# Nanobody mutations against an NADPH-dependent FMN reductase

The nanobody covers a patch of its target, an NADPH-dependent FMN reductase from Gammaproteobacteria, made up of the end of a helix, the loop after it and a stretch of β-strand. The structures and binding effects described here may be plausible, but all are computed and none is measured.

Target sequence: MKKANVVCISGSLRSHSNSQAILNSVIELLPANTSAWQLSIGDYPLYNVDEEQALVPHSVQNDRDRISASDAVIIVTAEYNHGIPGALKNALDWYSRPVHQSCMKDKPVFFITQSSGALGGVRAQHHLRENLASMLCILPPLAEIAVTHVETKISNSRLVDSASLSFISHQLNEFLLITQQVMHV

Starting nanobody: QVQLVESGGGLVQAGGSLRLSCAASGRTSSIRVSGWFRQAPGKEREFVAVVLLSDDSTDYAHSVKGRFTISRDNAKNTVYLQMNSLKPEDTAVYYCAVRIMEGNYVSPYYWGQGTQVTVSS

Computed backbone of the complex, before any changes:
Amino acid sequence: MKKANVVCISGSLRSHSNSQAILNSVIELLPANTSAWQLSIGDYPLYNVDEEQALVPHSVQNDRDRISASDAVIIVTAEYNHGIPGALKNALDWYSRPVHQSCMKDKPVFFITQSSGALGGVRAQHHLRENLASMLCILPPLAEIAVTHVETKISNSRLVDSASLSFISHQLNEFLLITQQVMHV
Amino acid sequence: QVQLVESGGGLVQAGGSLRLSCAASGRTSSIRVSGWFRQAPGKEREFVAVVLLSDDSTDYAHSVKGRFTISRDNAKNTVYLQMNSLKPEDTAVYYCAVRIMEGNYVSPYYWGQGTQVTVSS
């Protein structure tokens, strides 16, 4: 596999979140030639078209630039109130501009949802897919990854469930392979 | 920024043992993952073993599990690969590798120069 650079986002702001734990394991599963950059989305101001037209916050612009330069984006998120967390939605609002010319346009995106319950955040999956599609992201036809009963699968800030890790590893490798084929055409 | 030097390779008969060493120098405090890979002639480099600095957890390729043990000595910034019950198919150049973490950045693996292991039948 050729050298790649991915940008990683946890959708949860709380310290020691389950989303960050899964993301830590995903980063450790990356191919040997792949680097990662983890974004911190919690300090973005709420999206405001007046600020976007005047002067985009420095933290937002830097992260847009990192996304633009990356080969792919990886997102791990919880489900809050039947959707994606507000902080993640706010970050995506910032990344979605300018319309049809954003840092997310044509960007391959790999995403995982998680929950403590039996559904693993499937509602957040639907909402996230809709947001990403509207920003013209590349969403390869891969199996959905929803980590159920997540607290039983995490130890030492890592996903430790062998079945989940094996499935995620397989899907991640397929995603990165597709990503490299797209970038070389 | 990080330099890796492997040692301990050589010629050994099947069923024998070797211990590989990898000394790290430079920005060793940024190392978060240490591991071993190997490359046989005409083949791609393959994963062998890894140890995570954070909790000393380890993982192994299926082909070496139960025969190889990765360990580390923090005082010497050195990682080891104990290779027991060696087989001819273990013949390869063995590479030490590390990932570093600086702030939000996680690097690709940095590589050592490699050390040759040859297992004769």

Residues are numbered sequentially along each chain, without an antibody numbering scheme. At the start, the nanobody's CDR3 runs along the target's strand, T34 to Q38, and also meets the loop, L30 to N33, and I27 in the helix. CDR2 reaches target E28, while framework residues F37 and W111 rest on target A32. Each mutant is made from the running best and compared with it.

## Y109N

Y109, in the nanobody's CDR3, lies against target A32 and shares a backbone hydrogen bond with it. With asparagine here, predicted affinity falls. N109 keeps both kinds of contact, so these do not explain the drop, though the small amide may cover the alanine less well than a ring does.

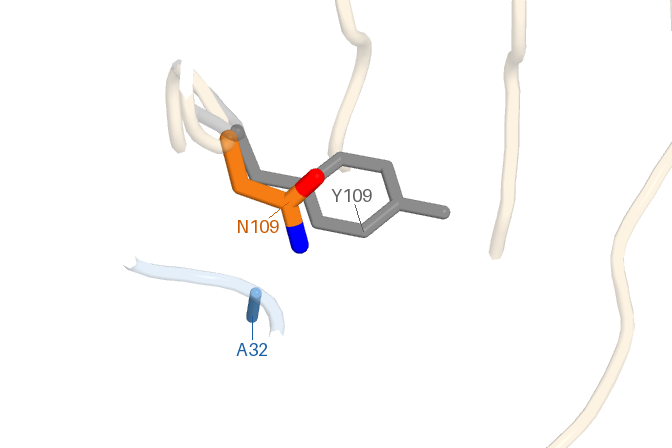
Y109N beside target A32, with the old side chain in gray, the new one in orange and the target in blue. In every panel, a dashed line is a polar contact in that particular model; a bond that most other predictions lack is treated as absent in the text.

## L52K and R99F

L52 in CDR2 rests on target E28, and R99 in CDR3 hydrogen-bonds to the backbone of target L30, P31 and T34. Replacing them with lysine and phenylalanine makes the modelled interaction much weaker, and no reliable binding position emerges. Phenylalanine cannot supply arginine's hydrogen bonds, but this mutant alone cannot apportion the blame.

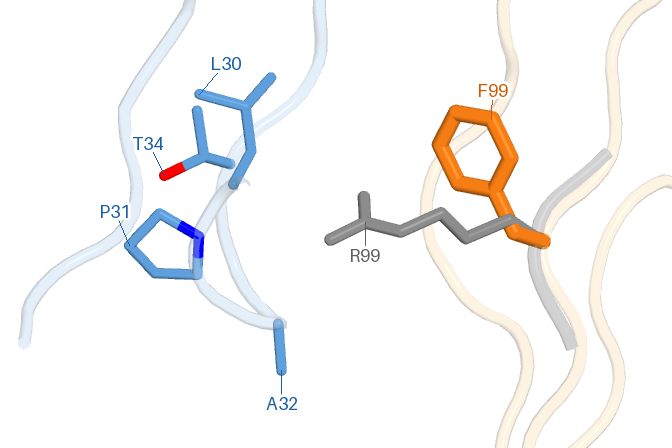
R99F, overlaid on the earlier design's pose, with target L30, P31, A32 and T34.

## L52N

Here the nanobody's L52, which leans on target E28, becomes asparagine. Predicted affinity falls sharply, leaving the nanobody's placement uncertain. Asparagine probably offers too little nonpolar surface to replace leucine's packing, and it has no charge to attract the glutamate.

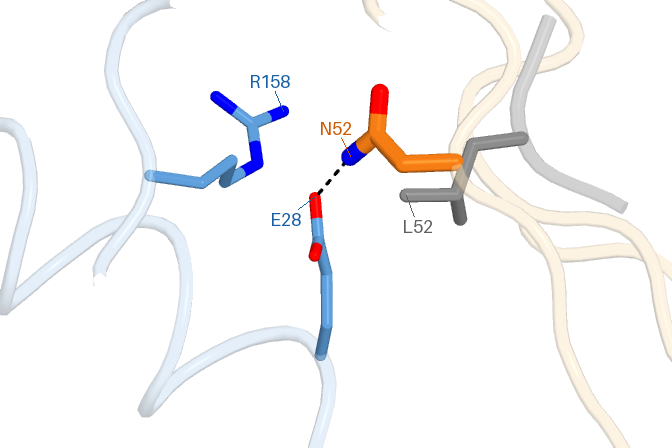
L52N with target E28 and R158.

## Y105T

Y105 in CDR3 lies across S35 and W37 of the target strand. Threonine makes the modelled interaction far weaker, with no dependable structure for the complex. A short, branched side chain is unlikely to cover the tryptophan as a broad aromatic ring can.

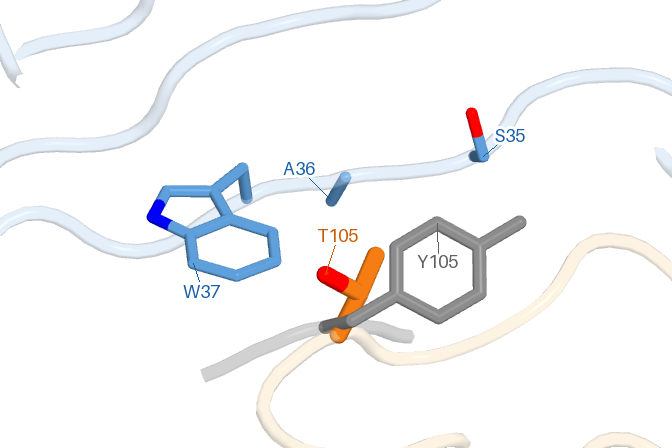
Y105T, superimposed on the earlier design's pose, with target S35, A36 and W37.

## S107D

S107 in CDR3 only brushes target T34 and S35. When it becomes aspartate, predicted affinity falls steeply and the pose is no longer well defined. Such light contacts do not account for the loss. One possibility is that a carboxylate so close to the strand sheds water without finding a positive partner.

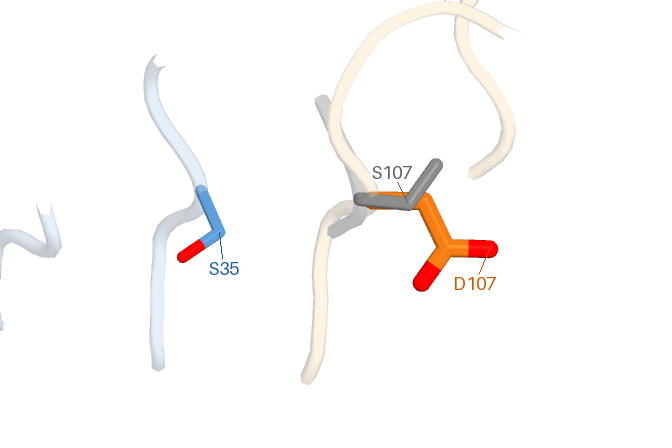
S107D next to target S35.

## R99M

Methionine replaces nanobody R99, the hydrogen-bond donor to the backbone of target L30, P31 and T34. The modelled interaction gets much weaker, and the complex cannot be placed with confidence. Methionine is long and flexible but cannot donate these bonds, which suggests that arginine's guanidinium group matters beyond its reach.

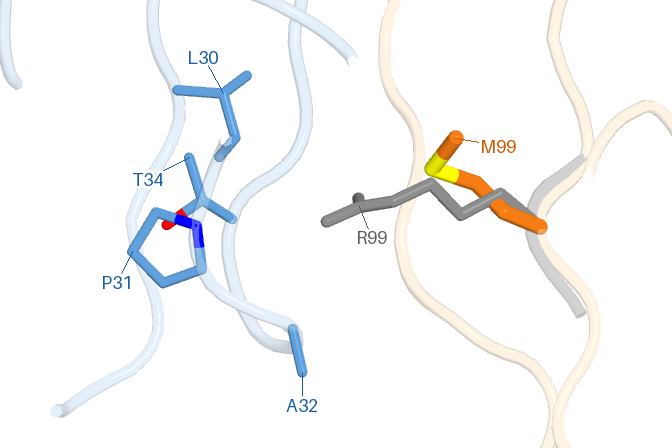
R99M, laid over the earlier design's pose, with target L30, P31, A32 and T34.

## L52R

The nanobody's L52, in contact with target E28, is changed to arginine. Predicted affinity rises, and this mutant becomes the running best. R52 still packs against E28 and now forms a salt bridge with it. Its aliphatic stem probably does leucine's job while its charged tip adds an attraction.

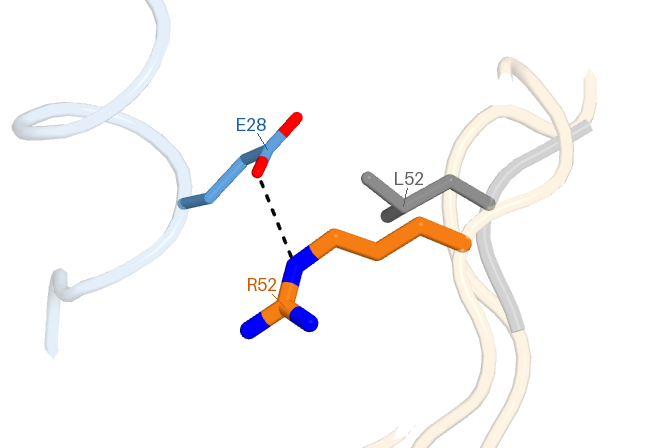
L52R with target E28.

## R32Y

R32 in CDR1 sits near another positive charge, the target's R158. With tyrosine in its place the modelled interaction gets stronger, and the mutation is carried forward alongside L52R. Y32 itself only grazes target N24 and E28, but in CDR2, D55 gains a salt bridge to R158 and S57 a hydrogen bond to it. Removing the repulsion may be what lets R158 settle against CDR2.

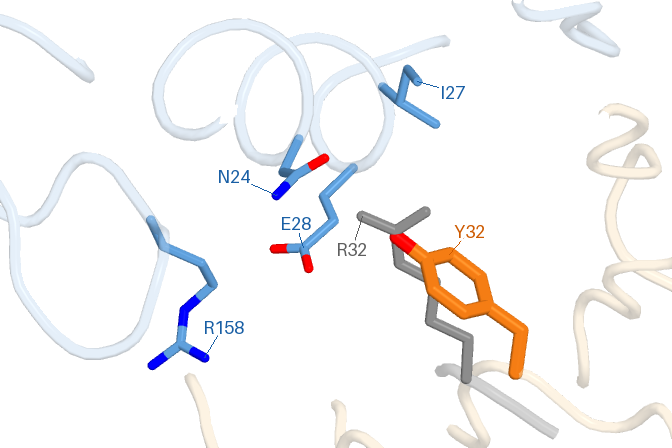
R32Y with target N24, I27, E28 and R158.

## D55E

Nanobody D55, now salt-bridged to target R158, is lengthened to glutamate. Predicted affinity falls. E55 loses the bridge and makes only a glancing contact with target N156, and the hydrogen bond from nanobody S57 to R158 goes too. The charge is unchanged, so the extra methylene probably puts it in the wrong place.

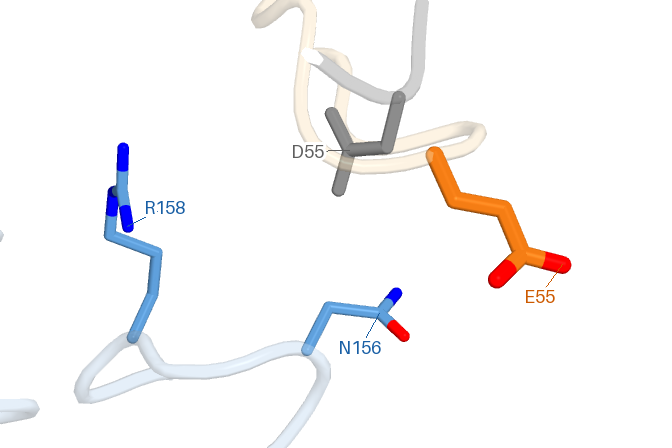
D55E with target N156 and R158.

## D55N and R99T

This mutant puts asparagine at nanobody D55, the partner of target R158, and threonine at R99, which bonds to the backbone of target L30, P31 and T34. The modelled interaction becomes far weaker and yields no trustworthy pose. Asparagine lacks the charge for a salt bridge, and threonine is probably too short to span arginine's partners. The two effects cannot be separated here.

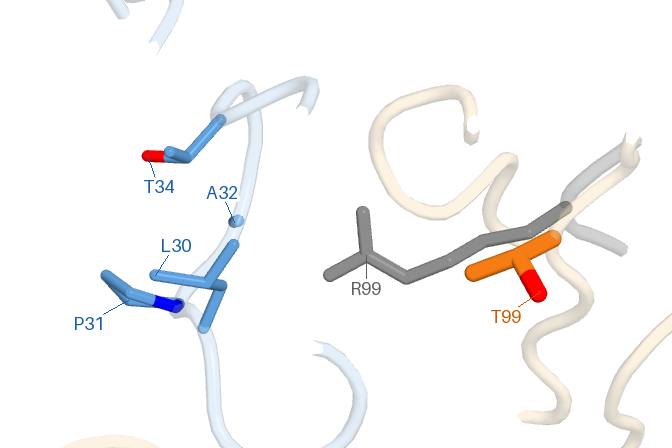
R99T with target L30, P31, A32 and T34.

## Y32L and V33L

In CDR1, Y32 lightly touches target N24 and E28, while V33 has no lasting target contact. With leucine at both, predicted affinity rises, and the pair joins R52 in the running best. L32 makes no consistent contact, whereas L33 packs against E28. The longer reach at position 33 is a plausible cause, but neither mutation is tested alone.

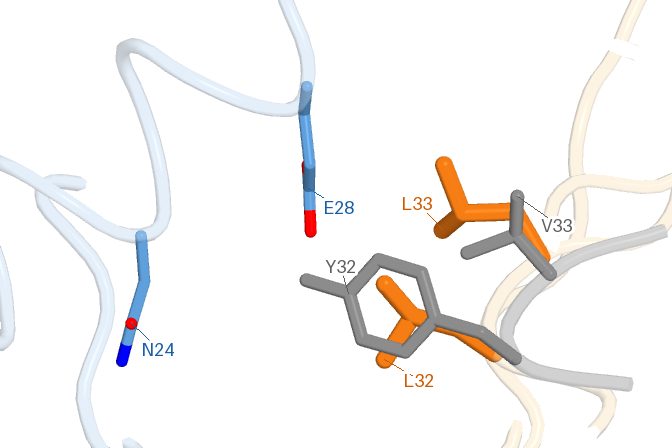
Y32L and V33L with target N24 and E28.

## N104S

N104 in CDR3 packs against target W37 and Q38 and hydrogen-bonds to the Q38 backbone through both its main chain and its side chain. Serine leaves predicted affinity about the same and is not adopted. S104 reproduces these contacts, so either small polar residue seems to serve.

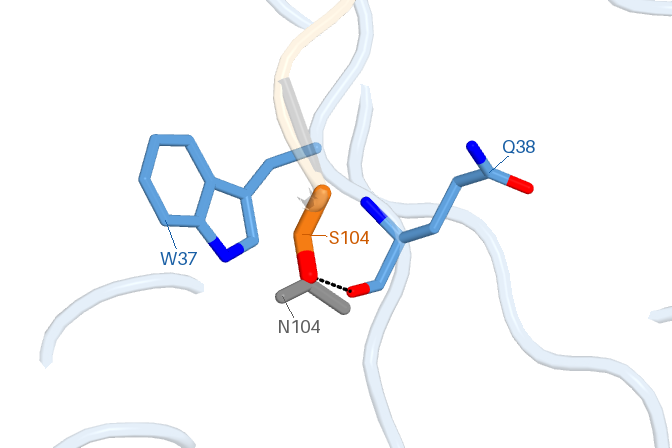
N104S with target W37 and Q38.

## S57Y and Y105N

Nanobody S57 hydrogen-bonds to target R158, and Y105 covers target S35 and W37. Changing them to tyrosine and asparagine, respectively, makes the modelled interaction much weaker. Y57 packs against R158 in place of the hydrogen bond, and N105 touches W37 but no longer S35. Losing the ring at 105 is a likely contributor, given Y105T, although S57Y may share the cost.

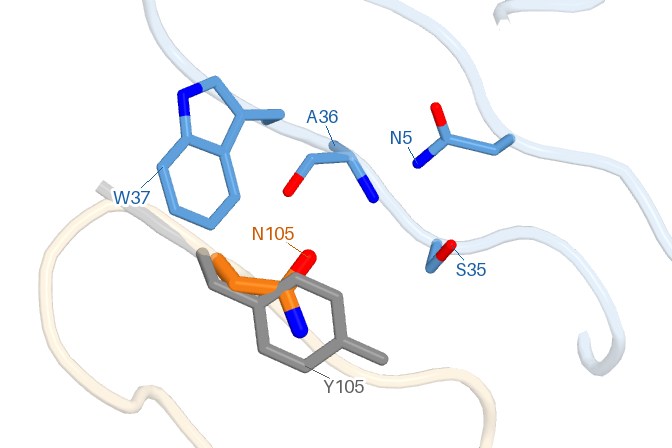
Y105N with target N5, S35, A36 and W37.

## R99F

Phenylalanine now replaces nanobody R99 on its own, at the site that bonds to target L30, P31 and T34. Predicted affinity falls a long way, and no convincing pose remains. This mutation is therefore enough to undo the modelled complex, probably because a nonpolar ring leaves the target's backbone carbonyls without a donor.

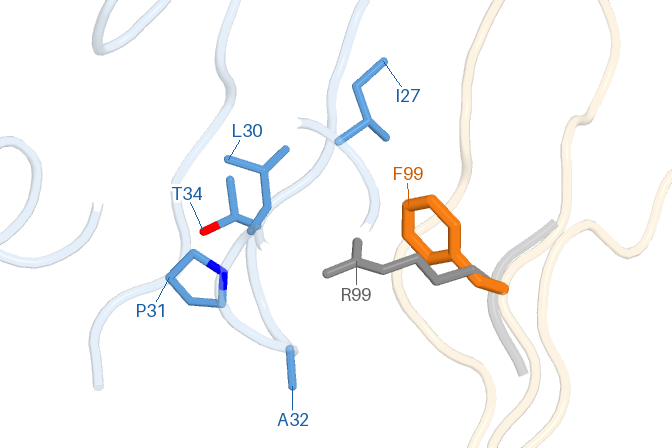
R99F, overlaid on the earlier design's pose, with target I27, L30, P31, A32 and T34.

## P108L

P108 in CDR3 nestles against target N33, T34 and S35. Leucine makes the modelled interaction far weaker. L108 keeps N33 and T34 and reaches target K3, but loses S35, and the salt bridge between nanobody D55 and target R158 disappears. Proline may hold CDR3 in a shape that fits the strand, and the bulkier leucine may shift the whole nanobody.

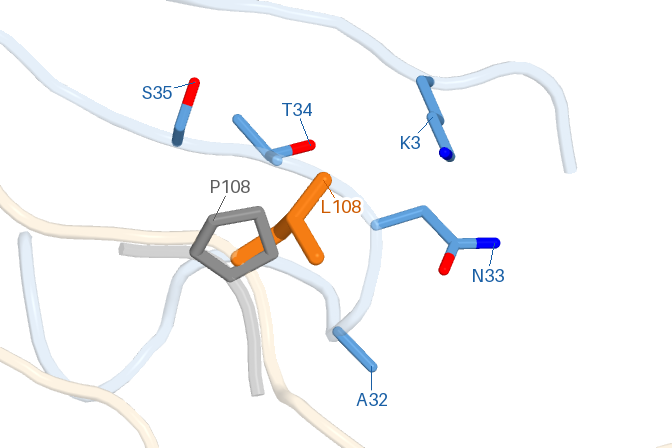
P108L with target K3, A32, N33, T34 and S35.

## R52T

In the running best, nanobody R52 forms its salt bridge with target E28 and packs against both E28 and the like-charged R158. With threonine, predicted affinity falls. T52 hardly reaches either residue. The lost packing and salt bridge appear to outweigh any relief from repulsion.

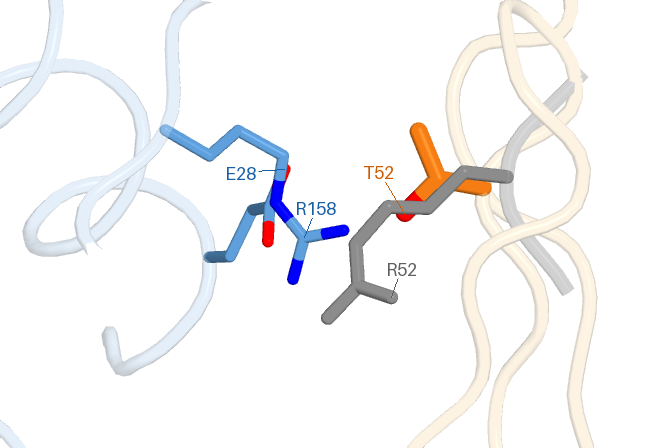
R52T with target E28 and R158.

## S34A

S34 in the nanobody's CDR1 has no regular contact with the target. As alanine, it leaves the modelled interaction essentially unchanged, and the running best stays as it is. A34 also stays clear of the target, so the hydroxyl seems to matter little.

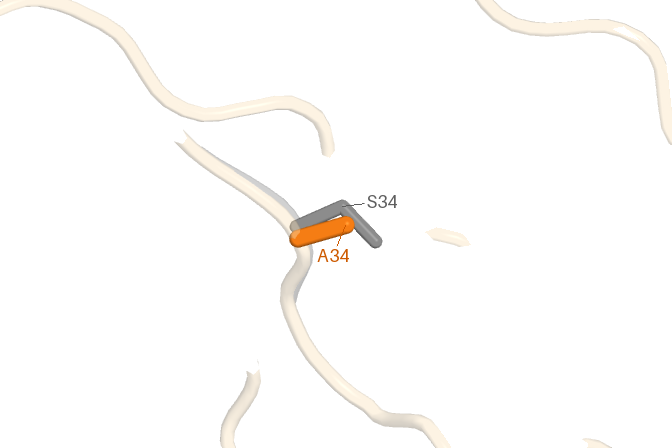
S34A, with no target residue near enough to be drawn.

## S57W

Nanobody S57, hydrogen-bonded to target R158, becomes tryptophan. Predicted affinity holds roughly level, and serine is retained. W57 just skims target E28, and both the hydrogen bond and the salt bridge from nanobody D55 to R158 are lost. The contacts do not explain why this costs so little, but the result suggests that these bonds are not indispensable.

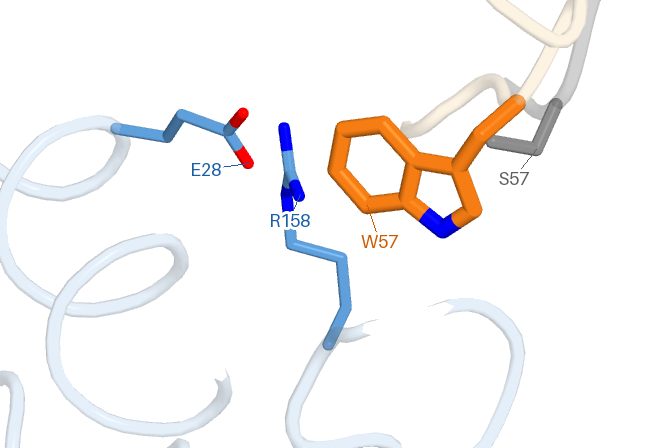
S57W with target E28 and R158.

## The resulting design

The best design overall carries R32L, V33L and L52R. Its predicted affinity is far higher than that of the starting nanobody, and its interface is modelled with confidence.

Final nanobody: QVQLVESGGGLVQAGGSLRLSCAASGRTSSILLSGWFRQAPGKEREFVAVVRLSDDSTDYAHSVKGRFTISRDNAKNTVYLQMNSLKPEDTAVYYCAVRIMEGNYVSPYYWGQGTQVTVSS

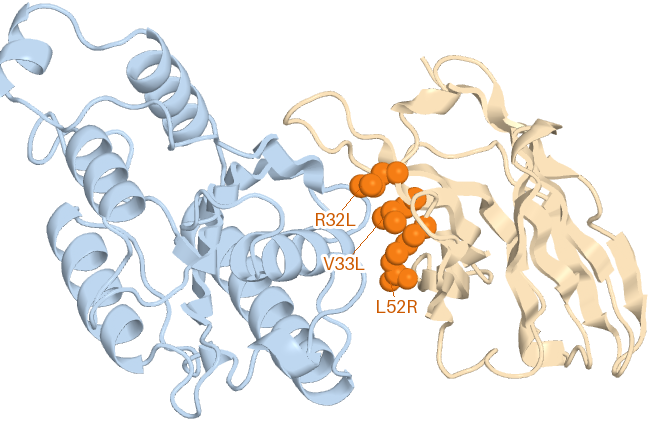
The whole final complex, with the target in pale blue, the nanobody in pale orange and the side chains that differ from the start as orange spheres.

## What this target wants from a binder

The predictions favor keeping CDR3 fitted to the target's loop and strand. That means arginine at nanobody position 99 to bond to the backbone of target L30, P31 and T34, tyrosine at 105 over target S35 and W37, proline at 108 against N33 to S35, and tyrosine at 109 on A32. Nanobody V106 and W111, never varied, add contacts with target I27 and A36 and with A32, respectively. Position 104 accepts asparagine or serine.

Around target E28, the predictions favor a long, positive arginine at nanobody position 52, together with the leucine pair at 32 and 33. Near target R158, they favor an uncharged residue at nanobody position 32 and aspartate over glutamate at 55. There is more freedom at 57, which takes serine or tryptophan, and at 34, which takes serine or alanine.

The largest predicted losses point to what to avoid in the nanobody: replacing R99, shrinking Y105, introducing aspartate at 107 or leucine at 108, and putting asparagine at 52.